The target is a fungal TauD/TfdA-like domain-containing protein.

Target sequence: MAVVHDAPDPAINGSPSRPPLQPTGILDGIHHVDLTPVIGREFPTARLADWIHAPNADELLKELAYIISSRGVVFFRSQDNLTNEMQKRLMQRLGELSGKPADSTLHIHPVLNTSSNVAQDRDPDQEISTISSSLIRQLGSYRSAESGLSGKKQTSTGSWHSDIGYEVVPADYTSLRLTQLPTTGGDTLWASGYEIYDRISPPYQKFLEGLTATFGRPDFLAAVQSHGYELYSQPRGSPQNVGGALTAVHPVVRTNPVTGWRSVYPVGQNARFINGVTAEESESLLQWFKALLIHNHDVQVRFRWQNVNDVAIWDNRCTFHTATYDFDGLGERSGNRAVGIGEEPYFDPASQSRREALAGQAIGSPFKDGQDPGGLGMRVGV

Starting minibinder sequence: MTYAERMFEIFMEIRDLEYDDFKEEEKKFEKEGFDSPEYKKLKRKYERFEEDFEDEVRQYFGS

A model of the two together, with the target as the first chain:
Amino acid sequence: MAVVHDAPDPAINGSPSRPPLQPTGILDGIHHVDLTPVIGREFPTARLADWIHAPNADELLKELAYIISSRGVVFFRSQDNLTNEMQKRLMQRLGELSGKPADSTLHIHPVLNTSSNVAQDRDPDQEISTISSSLIRQLGSYRSAESGLSGKKQTSTGSWHSDIGYEVVPADYTSLRLTQLPTTGGDTLWASGYEIYDRISPPYQKFLEGLTATFGRPDFLAAVQSHGYELYSQPRGSPQNVGGALTAVHPVVRTNPVTGWRSVYPVGQNARFINGVTAEESESLLQWFKALLIHNHDVQVRFRWQNVNDVAIWDNRCTFHTATYDFDGLGERSGNRAVGIGEEPYFDPASQSRREALAGQAIGSPFKDGQDPGGLGMRVGV
Amino acid sequence: MTYAERMFEIFMEIRDLEYDDFKEEEKKFEKEGFDSPEYKKLKRKYERFEEDFEDEVRQYFGS
Repeated sequence: MAVVHDAPDPAINGSPSRPPLQPTGILDGIHHVDLTPVIGREFPTARLADWIHAPNADELLKELAYIISSRGVVFFRSQDNLTNEMQKRLMQRLGELSGKPADSTLHIHPVLNTSSNVAQDRDPDQEISTISSSLIRQLGSYRSAESGLSGKKQTSTGSWHSDIGYEVVPADYTSLRLTQLPTTGGDTLWASGYEIYDRISPPYQKFLEGLTATFGRPDFLAAVQSHGYELYSQPRGSPQNVGGALTAVHPVVRTNPVTGWRSVYPVGQNARFINGVTAEESESLLQWFKALLIHNHDVQVRFRWQNVNDVAIWDNRCTFHTATYDFDGLGERSGNRAVGIGEEPYFDPASQSRREALAGQAIGSPFKDGQDPGGLGMRVGV
Repeated sequence: MTYAERMFEIFMEIRDLEYDDFKEEEKKFEKEGFDSPEYKKLKRKYERFEEDFEDEVRQYFGS
């Protein structure tokens, strides 16, 4: 009965290899809506293709990378001129312009085996993940559906996650472009890992900053290998993302290299356990992080996909997301996703929380903390 | 067949094979019954695989 996992000596106290970006304001004049005070920005009329092909594309996309990493997720409507190839290039450029390692590229799924059990054609779809409600509907047509586990509606906890946490070098930016929409339903939700960190008390923040978590997919990996399928063993967007282990150790609190802000990271099924604590403590902490994200609606943003080629772009280093599966009988939902690979996660002890950073930028509160003039000043909350 | 369709088939092939292995192991308990601690451990292991696998498929193809 193991109650504690060995924690490798993590590079939790990493020195960032690059300074955070400083915003220039070059996109401030573009029509946009901040969807919540914490998370989400929509660009209702902007065209990504125009930015990608502009003479000053690098300046525009570098600012976009900062905005995504500070707002968590950004949205664009009706991107009819955005191809899969442009989507892939955009994800690569956002990472490059915000300083990712030169050898970090795009994600390829580990089950894509090049020689024995998948197509061998040089296929650009290896770096595009296709979502398909019509494929999902086929889950019930296989003999293993007799197990009965797939018959229940999704519970309230959902499938909240960030992408690619099982890799040594996980995801930075993801884009999703929906090409087919149901009549209604199929919204996506995102939640702020920055705000979750800020809602944890200082003693607990200090405690968590000393911890790592193990990420992985051991059951799936074991099944793939036990049945003679080879995992894609070549680099999956980083020279460090190789082989079939599909397990990695990451800090519980990470510093976003683009903003310099702290975020809680281990949320979702890829976050298997927290190292250096008992198994019960690990389960409790992981459930607590999920509860902070689920039960605090003001750390979330919900996006209603309205038009074909609506696009969402998010930073996996500071957000979690989940789909909804509420559109049975209302039409199909399909789309294309590209995922960038960033850097090894680290915690910088000199970094700030989002709340600290924004307080240093405050526009002019009429009072400081603890100097409330008679209790009639500004109110927090309701 | 598209690349996504082929990937989905591979995922489902793995799920079907794991199901077949579970059913084959389940036969070993027909005489001693399905209430033993050993059988319950086998079944919980398969159920965890099913949950993990369904999450992976829904995240990859249903996000």

All structures and effects on binding described here are predicted by computation, and none is measured.

The first variant changes R to S at position 15 and F to L at position 61. It underperforms in silico against the starting design, which serves as the reference. The short serine gives up the arginine's contact with target S144, and neighbouring binder D16 loses its hydrogen bond to the S144 backbone. L61 retains the backbone pairing with target S132 and the contacts with L135 and I136, so the more visible loss lies around position 15.

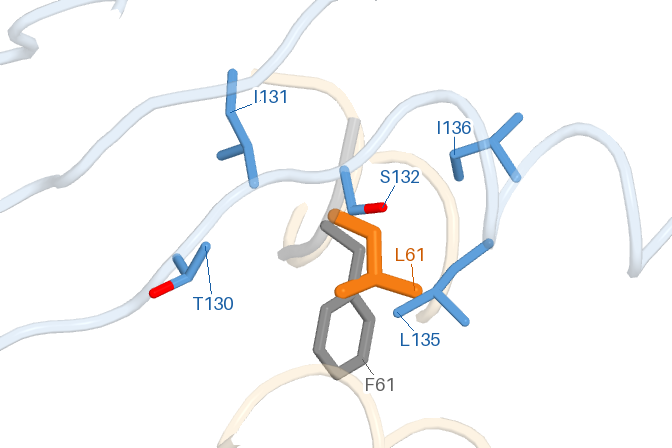
F to L at position 61 beside target S132, L135 and I136, with the old side chain gray, the new one orange and target residues blue. In every panel, a dashed line is a polar contact in that particular model; only those that persist from model to model count as bonds in the text.

Changing F to L at position 8 and M to K at position 12 is predicted to diminish binding. In the reference, these first-helix residues both lie against target L139 and Y142. Their replacements still reach L139, but neither reaches Y142. This largely hydrophobic patch probably suits an aromatic ring and a methionine better than a smaller side chain and a charged one.

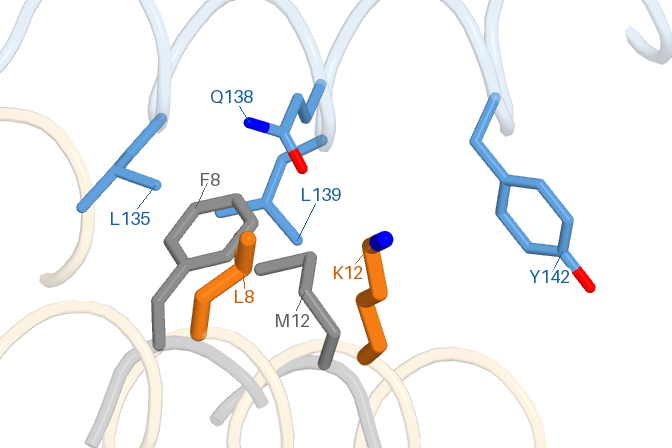
F to L at position 8 and M to K at position 12, with target L135, Q138, L139 and Y142.

With E to F at position 13 and F to Y at position 53, the next variant underperforms in silico. Binder E13 forms a hydrogen bond with target Y229, whereas phenylalanine cannot and only grazes the ring. Y53 meets target F220 as F53 does. The lost hydrogen bond is a plausible cost, although the added hydroxyl at position 53 may also matter.

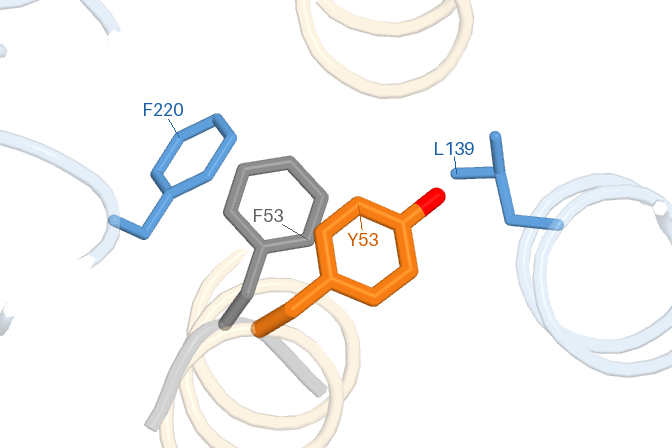
F to Y at position 53, with target L139 and F220.

Predicted binding diminishes with E to Q at position 18 and V to Q at position 57. Q18 keeps the hydrogen bond to target H227 and the contact with A223, though it no longer rests against the histidine. Q57, in the second helix, still meets target L139, but sets a polar amide against that leucine where valine offers a likely better hydrophobic match.

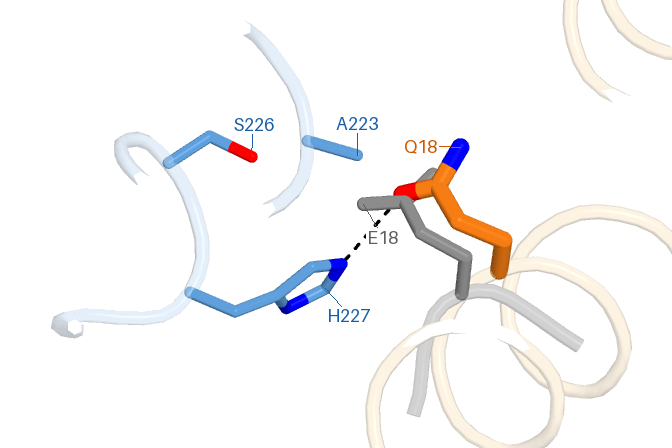
E to Q at position 18, with target A223, S226 and H227.

A variant combining L to I at position 17, Y to F at position 60 and S to E at position 63 underperforms in silico by a wide margin. I17 preserves the contact with target H227. F60, lacking the hydroxyl, stays against target H109 but loses S129. E63 gains a salt bridge with target R333 and hydrogen bonds to H161, T188 and H321. Those gains do not rescue the variant, perhaps because enclosing a carboxylate near target L176 and A323 is costly.

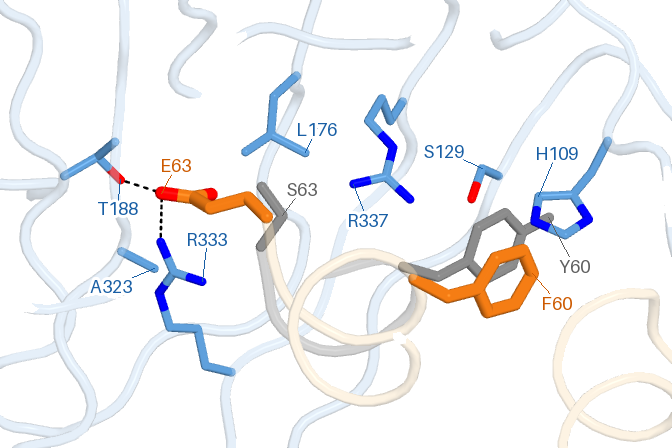
S to E at position 63 and Y to F at position 60, with target H109, S129, L176, T188 and R333.

Together, F to T at position 49, F to N at position 61 and S to Q at position 63 are predicted to diminish binding sharply. The binder cannot be placed reliably, so its new contacts are unknown. In the reference, F49 covers target A223 and F61 covers L135 and I136. Replacing both rings with small polar groups plausibly removes hydrophobic support, and the longer side chain at position 63 may contribute.

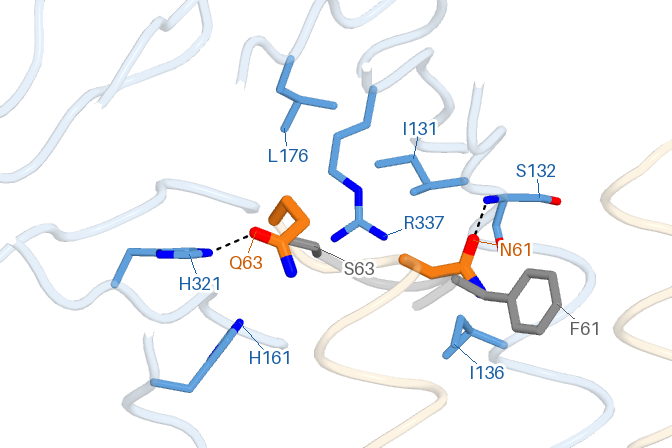
S to Q at position 63 and F to N at position 61, with target S132, I136, H161 and H321.

The next variant carries Y to R at position 3, E to M at position 9 and Y to W at position 60. It heavily underperforms in silico, and the binder shifts on the target. R3 leaves the tyrosine's site at target L112 and Q126 for V111, Y229 and Y232. W60 keeps target H109 but loses S129 and the backbone hydrogen bond to R337. Position 9 has little contact in either form, suggesting that the trouble comes from the changes at positions 3 or 60.

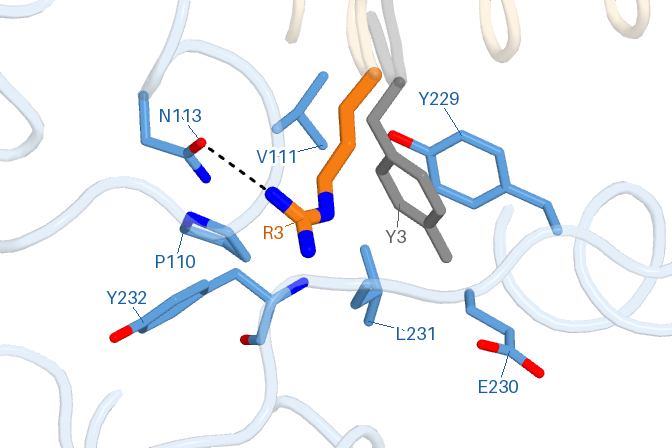
Y to R at position 3, with the old binder laid onto the new pose near target V111, N113, Y229 and Y232.

Changing E to Q at position 54, R to A at position 58 and Y to P at position 60 is predicted to diminish binding, and the pose again moves. Q54 settles against target L149, and A58 remains beside Y325. P60 touches target I131 but gives up the tyrosine's contacts with H109, S129 and R337. Proline also lacks the amide hydrogen that a helix uses, so it may distort this end of the binder.

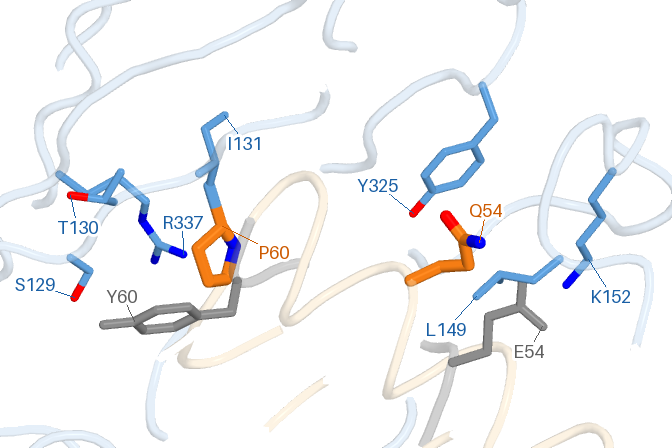
Y to P at position 60 and E to Q at position 54, with target S129, I131, L149 and R337.

A variant with M to K at position 7, E to T at position 18 and S to N at position 63 outperforms the reference in silico. K7 trades contact with target H109 for contact with N113 and a hydrogen bond to the V111 backbone. T18 holds target H227 through both its side chain and its backbone. N63 adds a hydrogen bond to target H321 while keeping the backbone bond to R333. Elsewhere, binder R48 forms a salt bridge with target D219. The gain may be shared among these polar contacts, and all three changes pass into the new reference.

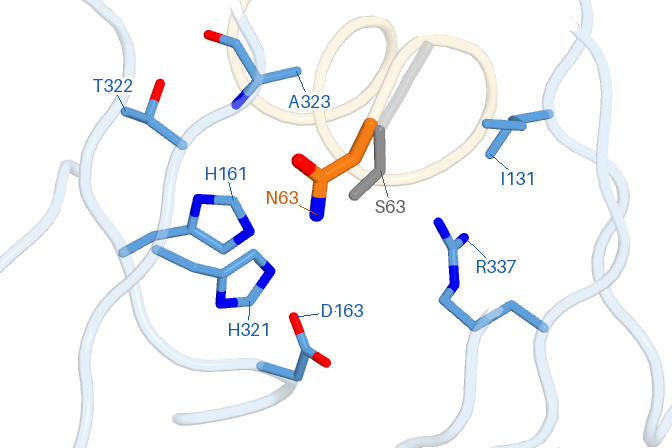
S to N at position 63, with target H161, D163, H321 and R337.

Adding R to Y at position 58 and Q to E at position 59 is predicted to boost binding. Whereas R58 only brushes target Y325, the tyrosine lies against I136, L139, Q154 and Y325, extending the hydrophobic interface. E59 turns a hydrogen bond with target R217 into a salt bridge and bonds to the I164 backbone, although it sits near the negatively charged D163. Either change could account for the gain. Both are carried forward, making this variant the reference.

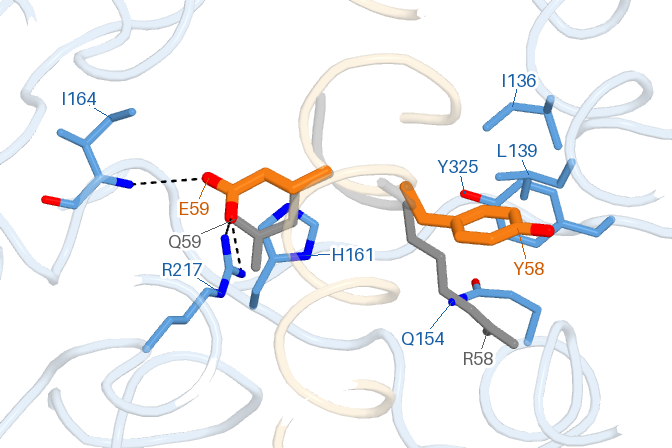
Q to E at position 59 and R to Y at position 58, with target I136, L139, I164, R217 and Y325.

Predicted binding diminishes steeply with M to K at position 12, E to M at position 50 and E back to Q at position 59. K12 again loses target Y142 and now scarcely reaches L139. M50 contacts target S147 in place of L149. Q59 hydrogen-bonds to target R217 and Q269 but forfeits the salt bridge and the I164 bond. The result is consistent with a preference for methionine at position 12 and an acid at position 59, without isolating either.

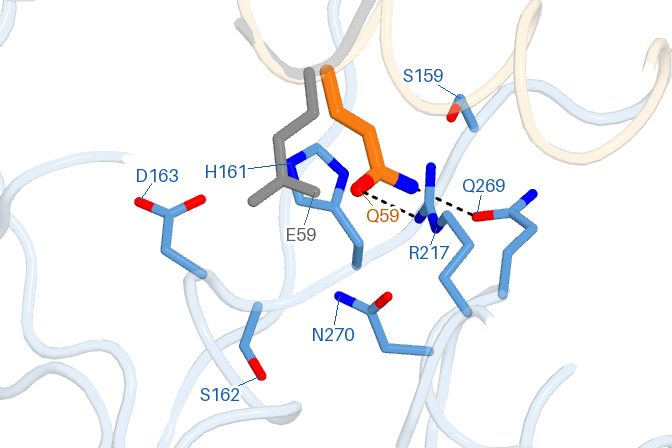
E to Q at position 59, with target H161, D163, R217 and Q269.

With F to N at position 8 and Y to L at position 46, the variant greatly underperforms in silico and yields no dependable bound structure. In the reference, F8 spans target L135, Q138, L139 and Y142, while Y46 lies against S147 and L149. A small polar asparagine is unlikely to replace the ring on that patch, though the loss of Y46 may count too.

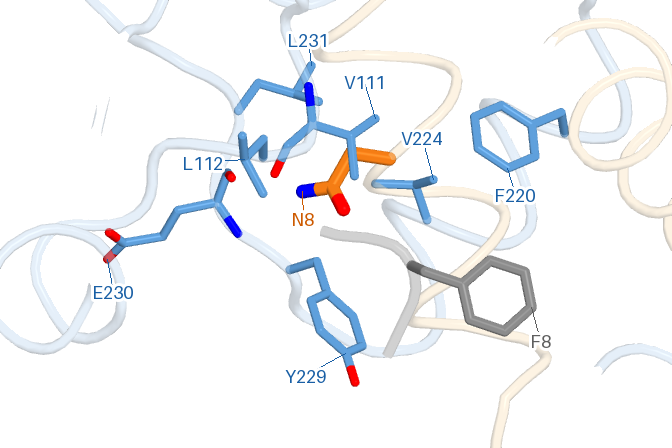
F to N at position 8, with the variant laid onto the earlier design's pose and target V111, L112, F220 and Y229 drawn.

Changing E to I at position 13 and D to G at position 52 is predicted to diminish binding. I13 touches target Y229 but cannot hydrogen-bond to it. Binder D52 forms a salt bridge with target R272 and hydrogen bonds to the backbone of D219 and F220. Glycine loses all of these and may loosen the helix, which apparently outweighs any relief from removing a negative charge near D219.

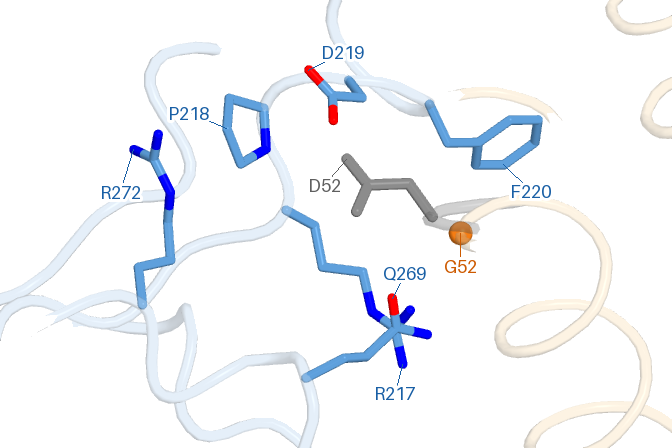
D to G at position 52, with target R217, D219, F220 and R272.

The best design overall carries K7, T18, Y58, E59 and N63. It far outperforms the starting design in silico, and its interface is predicted with confidence.

Final sequence: MTYAERKFEIFMEIRDLTYDDFKEEEKKFEKEGFDSPEYKKLKRKYERFEEDFEDEVYEYFGN

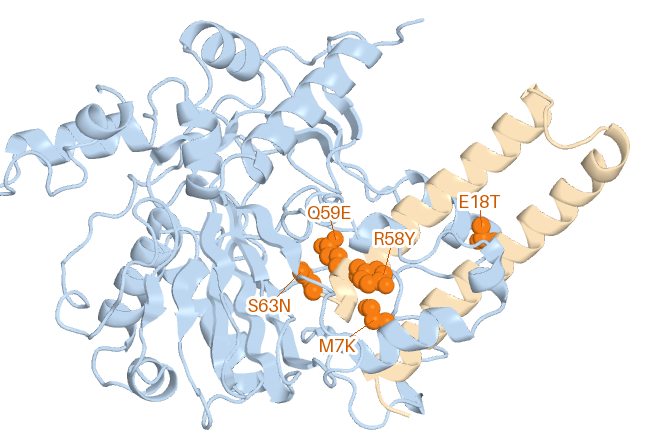
The final complex, with the target pale blue, the binder pale orange and side chains that differ from the start shown as orange spheres.

The predictions favor a binder that covers the target's hydrophobic surfaces with large side chains, although every change was tested alongside others and individual preferences remain inferences. Binder F8, M12, V57, Y58 and F61 cover the region around target L135, I136, L139 and Y142. Binder F11, I14, F49 and F53 cover the region around target F220 and A223, and Y60 fits between target H109 and S129.

Around these surfaces, the favored polar groups have specific partners. Binder D16 and D20 pair with target R143, D52 with R272, and E56 and E59 with R217. Binder E13 hydrogen-bonds to target Y229, and T18 to H227. At position 63, asparagine, which bonds to target H161 in the final model, appears preferable to the longer glutamate or glutamine.

The predictions argue against smaller or polar replacements for binder F8, F49 and F61, lysine at position 12, a hydrophobic residue at position 13, glycine at position 52, and exchanging Y60 for phenylalanine, tryptophan or proline.